Q: The target is ribosome maturation factor RimP from Bacteroidota: MFIVELALEGDRLRLEVDTPQGISSDECGSLNRYLQQQLEALGEDWELEVGSPGLTTPLRIPEQFTKHLGATVEVALGKGKRVVGELKEADPEGFVVEYHVKETPEGKKRPELVAHTMKCSYSEPQAVTLVIGKR

The starting nanobody, numbered sequentially like the target, is: QVQLQESGGGLVQPGGSLRLSCAASGDISRIIIMGWYRQSPGKQRELVATILILLGGDHVYSVKGRFTISRENAKNAWYLQMNSLKPEDTGVYYCHALAGRRRHSWGQGTQVTVSS

Folding the sequences together gives this model.
């Protein structure tokens, strides 16, 4: 299990978690009850919110990229530039996307899909999101 | 009533590493969250990394994969390992603790400068 986001908002402790295999709403509820019991044992009355990130929200931390290796992602680079491709690699420093561009290679008469790779740090894109329903 | 003291800051070249330390004293048994924030020139203080103690072990959250938070035994010290440092990482780094009754504690800060 890894923490995707932790926020302290007045009297509220908000926690987003996930696993490499995913996490269900029932599992989030069980974690919430466990944490509430621990807080009560310490005499604390925090307002606790536990959930998981939605499929349509941007990926934020390296563990999310590792979880989604092989998935299709959209990388927003700014100024309307976007790259859609397969998430091939992820490490603590960044990730690699393979994408295809229709090009006419030198010496050829017909356009072909040509594979390109793009290596990014996690801070370079404006957002990286899963492309739902695309293979 | 938790007192925090940072150490380990300094000048480092781009690509280098630093390990920041936070020593905690006082009523440390009530700490539920330990962390590091930073304030870069011209920006607001931002979260860098945190440990949530309540999950039956060290569950860590780091905004940057190049930075790793860890703690020493008995919850009285925690560290920020910063690797592959860039000039944009320059700033004052503060250790942070959240204890019971919503008590936030902050250190005085330690300067990290990443420059050629």
């Amino acid at each position: 299990m890894f923490i995707v986001e932790l926020a302290l908002e007045g009297d509220r402790l908000r926690l987003e978690v996930d696993t490499p295999q995913g996490i269900s709403s029932d599992e989030c509820g069980s974690l919430n009850r466990y944490l509430q019991q621990q807080l009560e044992a310490l005499g604390e009355d925090w307002e606790l919110e536990v959930g998981s990130p939605g499929l349509t929200t941007p990926l934020r931390i390296p563990e999310q990229f590792t979880k989604h290796l092989g998935a299709t992602v959209e990388v927003a680079l700014g100024k309307g530039k976007r790259v859609v491709g397969e998430l091939k690699e992820a490490d603590p420093e960044g990730f690699v996307v393979e994408y295809h561009v229709k090009e006419t290679p030198e010496g050829k008469k017909r356009p072909e899909l040509v594979a390109h790779t793009m290596k990014c740090s996690y801070s370079e894109p404006q957002a990286v999101t899963l492309v739902i329903g695309k293979r | 009533q938790v007192q925090l003291q940072e150490s380990g800051g300094g000048l480092v070249q781009p690509g280098g590493s630093l390990r920041l330390s936070c020593a905690a004293s006082g009523d440390i048994s009530r700490i539920i969250i330990m962390g590091w924030y930073r304030q870069s020139p011209g920006k607001q203080r931002e979260l860098v990394a945190t440990i949530l103690i309540l999950l039956g072990g060290d569950h860590v959250y780091s905004v940057k994969g190049r930075f790793t938070i860890s703690r020493e035994n008995a919850k009285n010290a925690w560290y920020l390992q910063m690797n592959s440092l860039k000039p944009e990482d320059t700033g004052v780094y503060y250790c942070h603790a959240l204890a019971g009754r919503r008590r936030h504690s902050w250190g005085q800060g330690t300067q990290v400068t990443v420059s050629s």

A: Every structure and outcome here comes from computational prediction, not laboratory measurement.

Q: Which direction does binding move with Ala99Leu, in the nanobody's CDR3?

A: Upward, by prediction, so it is kept. Alanine has no steady contact and leucine only grazes target Glu44. The gain may be indirect, as binder Ile32, Leu52 and Leu54 pick up target Leu39, Leu35 and Gln38, although some packing on Met1 and Ile3 is lost.

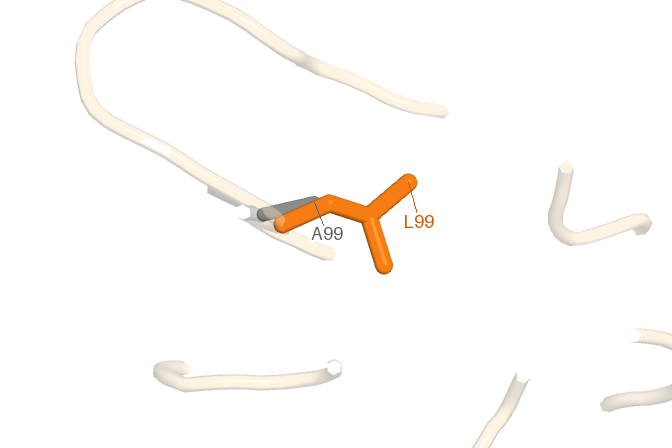
Ala99Leu, with the old side chain gray and the new one orange; no target residue, otherwise blue, is close enough to draw. Here and below, any dashes link polar atoms that lie close in one sampled model; the text goes by what most predictions agree on, which may be fewer bonds.

Q: Could Arg30Thr, Leu54Ala and Arg103Asn together weaken the interaction?

A: Yes, they likely weaken it greatly, leaving no reliable pose. Arg30 in CDR1 had hydrogen-bonded to the target's Leu42 backbone, Leu54 in CDR2 had packed against Gln38 and Leu39, and Arg103 in CDR3 had brushed Glu44. Alanine could leave a gap, but no single substitution can be blamed.

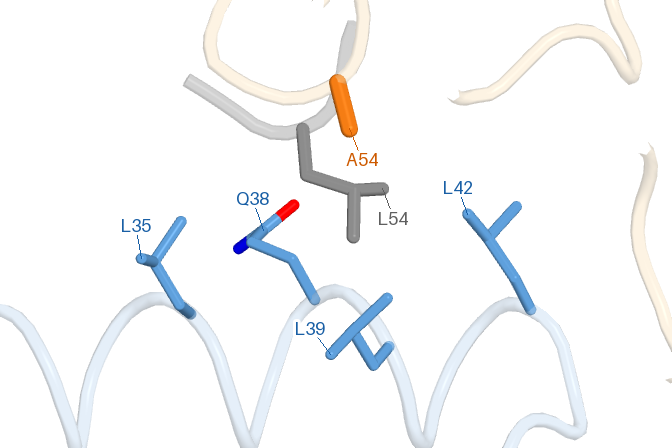
Leu54Ala beside target Leu35, Gln38, Leu39 and Leu42.

Q: How does Arg101Phe compare with the best design so far?

A: Its predicted affinity falls far short, and its placement is uncertain. This CDR3 arginine forms a salt bridge with target Asp11 and hydrogen-bonds to the Asp45 backbone. A phenyl ring can do neither, and probably suits this acidic patch poorly.

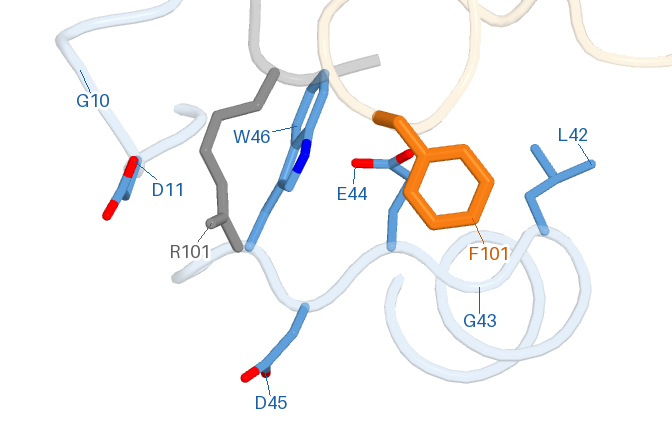
Arg101Phe, laid onto the earlier pose, near target Asp11, Glu44, Asp45 and Trp46.

Q: Which way does binding go with Leu52Glu?

A: Sharply downward in the model, with no dependable pose. Leu52 in CDR2 rests against target Leu15 and Leu35, where burying a negative charge would presumably be costly.

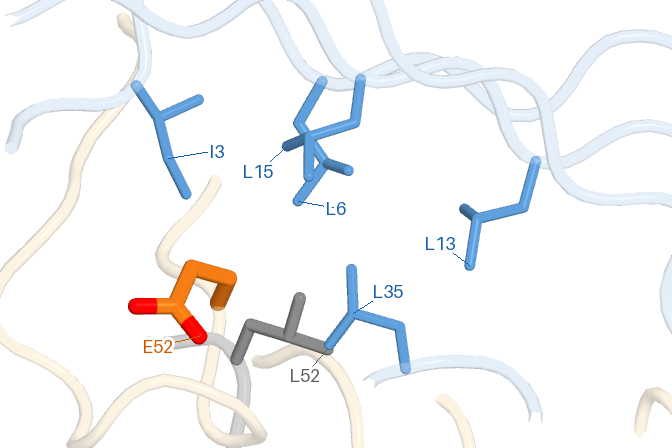
Leu52Glu among target Ile3, Leu6, Leu13, Leu15 and Leu35.

Q: Could Gly100Arg weaken binding?

A: Yes, a large loss is predicted, and the binder finds no convincing position. Gly100 barely reaches target Glu44 and Trp46, so lost contacts explain little. Arginine may crowd the site or distort CDR3.

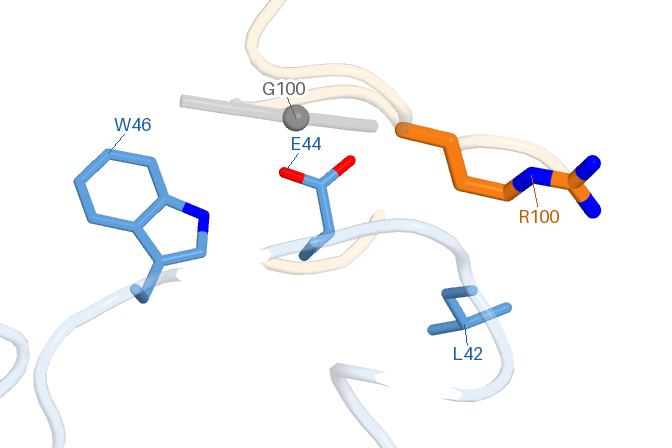
Gly100Arg near target Leu42, Glu44 and Trp46.

Q: How does the combination of Ile33Leu, Leu55Phe and Gly100Ser compare?

A: It falls short of the best design so far in predicted affinity. In CDR1, residue 33 goes from grazing target Leu13 to packing on Leu6 and Leu8. In CDR2, residue 55 keeps Leu31 but trades Leu35 for Tyr34, while Ser100 makes only light contact. Binder Ile32 and Leu52 also lose target Leu39 and Leu35, so a poorer fit against that helix may be responsible.

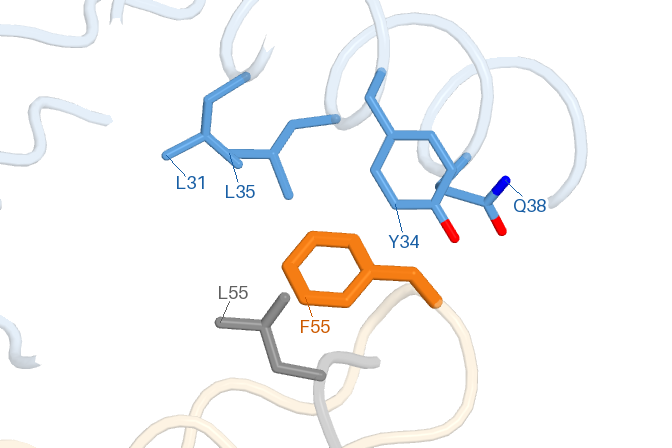
Leu55Phe, with the old binder laid onto the new pose, beside target Leu31, Tyr34, Leu35 and Gln38.

Q: Where does Arg101Lys take binding?

A: Upward, the model says, and it is carried forward. Lysine preserves the salt bridge to target Asp11 and the hydrogen bond to the Asp45 backbone, loses a backbone bond to Glu44, and adds packing on Trp46. Unlike phenylalanine, it keeps the positive charge, and its slimmer tip may fit better than arginine's.

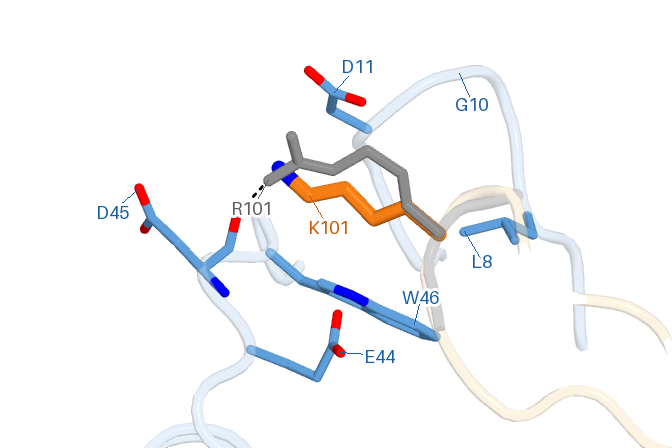
Arg101Lys near target Asp11, Glu44, Asp45 and Trp46.

Q: Could Ile33Leu on its own weaken the interaction?

A: Unlikely; it should strengthen it, and it joins the best design so far. Isoleucine packs on target Leu6, whereas leucine, branching farther from the backbone, reaches Leu8 too. Broader hydrophobic contact plausibly explains the gain. It also suggests that the earlier combination suffered from Leu55Phe or Gly100Ser, though residue 101 differed there.

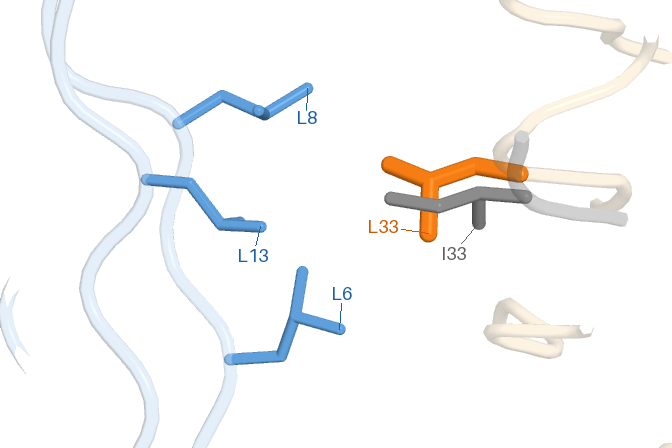
Ile33Leu beside target Leu6, Leu8 and Leu13.

Q: How does Leu98Asn measure up?

A: It closely matches the best design so far in predicted affinity and is not adopted. Leucine at this CDR3 position touches target Leu8 and Trp46, while asparagine keeps only Trp46. Its Leu8 contact seems dispensable, perhaps because binder Leu33 also covers that residue.

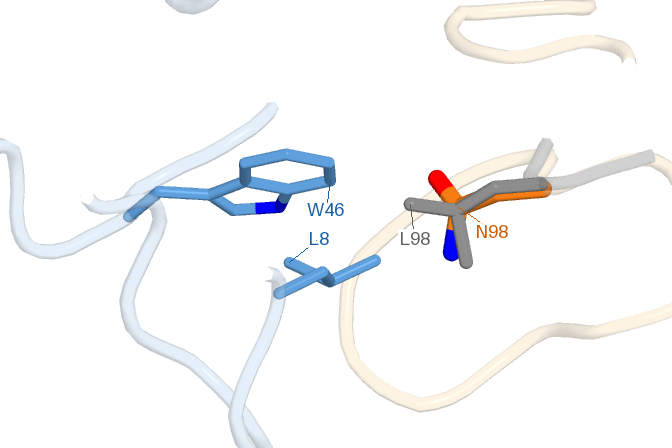
Leu98Asn beside target Leu8 and Trp46.

Q: Which direction does binding move with Leu54Trp, Leu55Lys and Leu98Ile?

A: Steeply downward by prediction, without a trustworthy pose. Binder Leu54 and Leu55 had covered the target helix from Leu31 to Leu42, and Leu98 had touched Leu8 and Trp46. A bulky ring and a charge could both disrupt the helix packing, but this step cannot separate the substitutions.

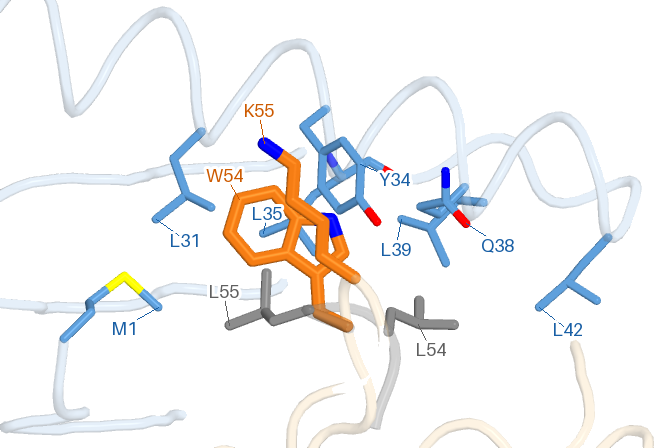
Leu54Trp and Leu55Lys, laid onto the earlier pose, near target Leu31, Tyr34, Leu35, Gln38, Leu39 and Leu42.

Q: Could Arg30Tyr, His59Trp and Lys101His weaken binding?

A: Yes, they are expected to weaken it severely. Tyr30 packs on target Leu42 but lacks arginine's hydrogen bond to it. Trp59 in CDR2 keeps Met1 and Ile3 and adds Leu31. His101 retains only a backbone bond to Glu44, losing Asp11, Asp45 and Trp46. The lost polar contacts may matter, as may binder Ile32 slipping off Leu42 and Trp46.

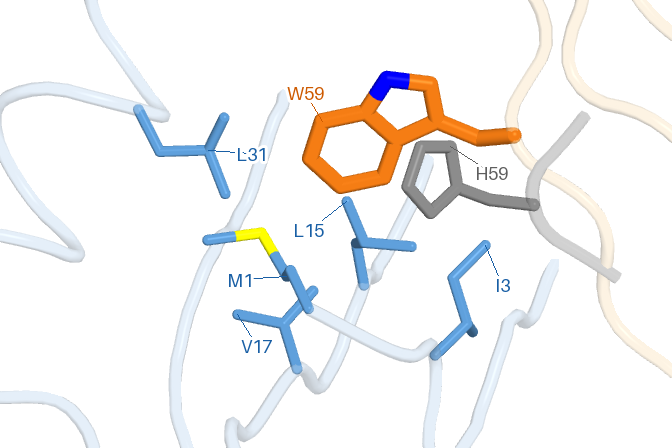
His59Trp near target Met1, Ile3, Leu15, Val17 and Leu31.

Q: How do Ile32Phe, Leu52Phe and His59Gly together compare with the best design so far?

A: They outperform it in predicted affinity, and all are kept. Phe32 in CDR1 retains target Leu39, Leu42 and Trp46 and adds Glu44. Phe52 keeps Leu15 and exchanges Ile3 for Leu6 and Leu35. Gly59 gives up most of histidine's contact with Met1 and Ile3, which binder Asp58 and Leu55 pick up. The rings may fill the hydrophobic surface better, though the credit belongs to the group. Binder Lys101 loses Asp11, Asp45 and Trp46, so those contacts appear not to be essential.

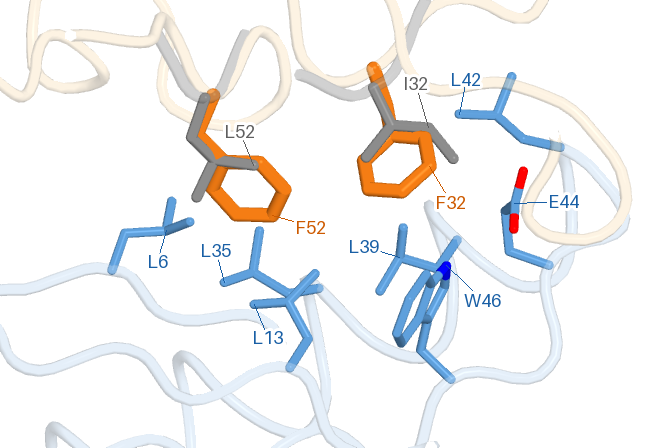
Ile32Phe and Leu52Phe among target Leu6, Leu13, Leu35, Leu39, Leu42 and Trp46.

Q: Which way does Leu55Arg move binding?

A: Far downward in the prediction. Leucine packs on target Met1, Ile3 and Leu35, while arginine leaves them for Leu42, probably because its charge is unwelcome there. Binder Leu54 loses Leu39 and Leu42, and Arg30 loses its hydrogen bond. A restored salt bridge from Lys101 to target Asp11 does not compensate.

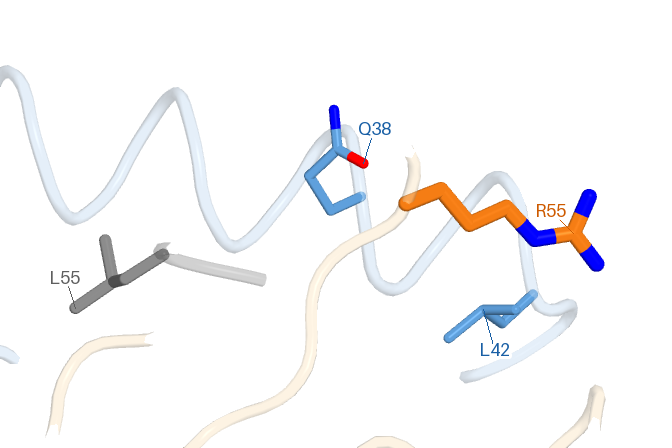
Leu55Arg, with the old binder laid onto the new pose, near target Gln38 and Leu42.

Q: Could Thr50Leu, Leu54Thr and Gly59Trp, all in CDR2, weaken the interaction?

A: Yes, likely by a wide margin, and no credible pose emerges. Thr50 had packed on target Leu6, Leu54 on Gln38, Leu39 and Leu42, and Gly59 had skimmed Ile3. Threonine may be too short and polar for the helix, or tryptophan too large, but neither is tested alone.

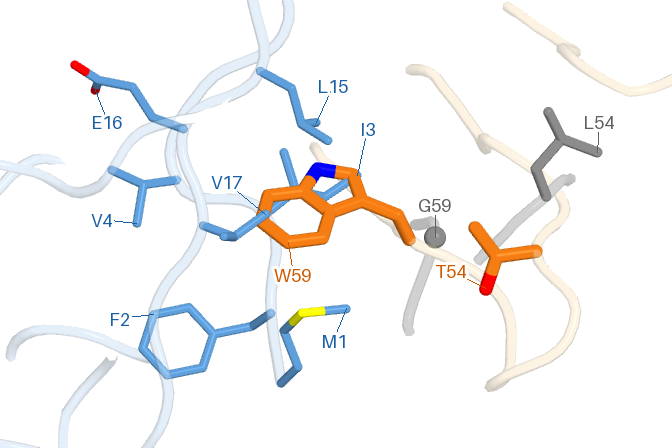
Leu54Thr and Gly59Trp, laid onto the earlier pose, with target Met1, Ile3, Val4, Leu15 and Val17.

Q: How does Leu54Met compare?

A: Its predicted affinity is about level with the best design so far, so leucine stays. Methionine makes the same contacts with target Gln38, Leu39 and Leu42, suggesting that a similarly sized hydrophobic side chain suffices.

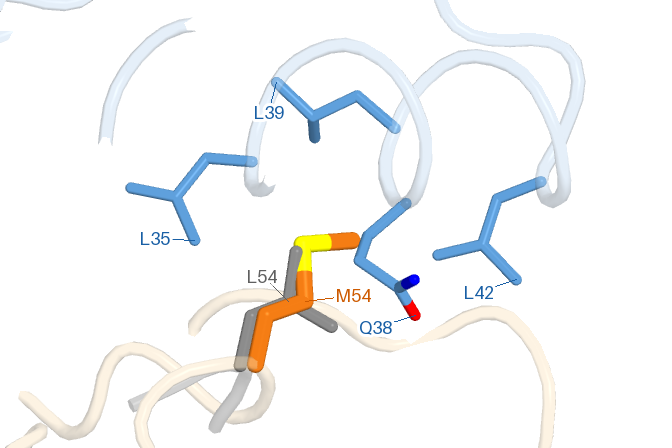
Leu54Met beside target Leu35, Gln38, Leu39 and Leu42.

Q: Which design is best overall?

A: The one carrying Ile32Phe, Ile33Leu, Leu52Phe, His59Gly, Ala99Leu and Arg101Lys. It is predicted to bind far better than the start, with moderate confidence in its interface: QVQLQESGGGLVQPGGSLRLSCAASGDISRIFLMGWYRQSPGKQRELVATIFILLGGDGVYSVKGRFTISRENAKNAWYLQMNSLKPEDTGVYYCHALLGKRRHSWGQGTQVTVSS

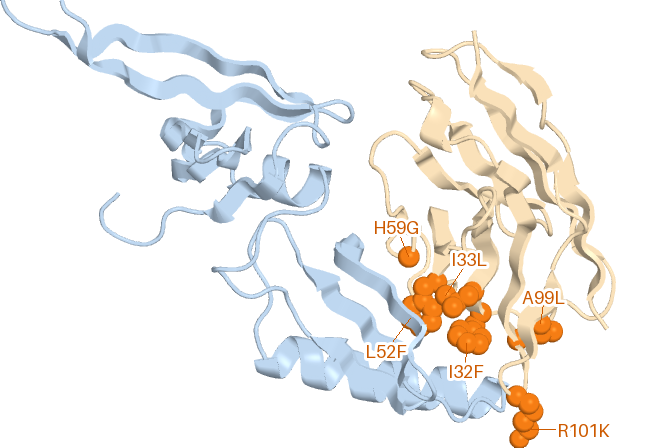
The final complex, with the target pale blue, the binder pale orange and the substituted side chains as orange spheres.

Q: What does this target want from a binder?

A: The predictions favor hydrophobic coverage of its strands and adjoining helix. That means binder Leu33 on target Leu6 and Leu8, Leu55 on Met1, Ile3 and Leu35, and leucine or methionine at 54 against Gln38, Leu39 and Leu42. Phe32 and Phe52 extend that coverage and are favored together with Gly59. Framework Tyr61 lies along target Ile3 to Leu6, and Arg30 bonds to the Leu42 backbone, though neither is tested alone.

At the acidic patch, binder Arg102, never varied, forms salt bridges with target Asp11 and Asp45. Nearby, the predictions prefer lysine at 101, glycine at 100 and leucine at 99, while 98 tolerates asparagine. They disfavor glutamate at 52, arginine at 55 or 100, and phenylalanine at 101 and, less conclusively since other substitutions came along, small or very bulky residues at 54 and tryptophan at 59.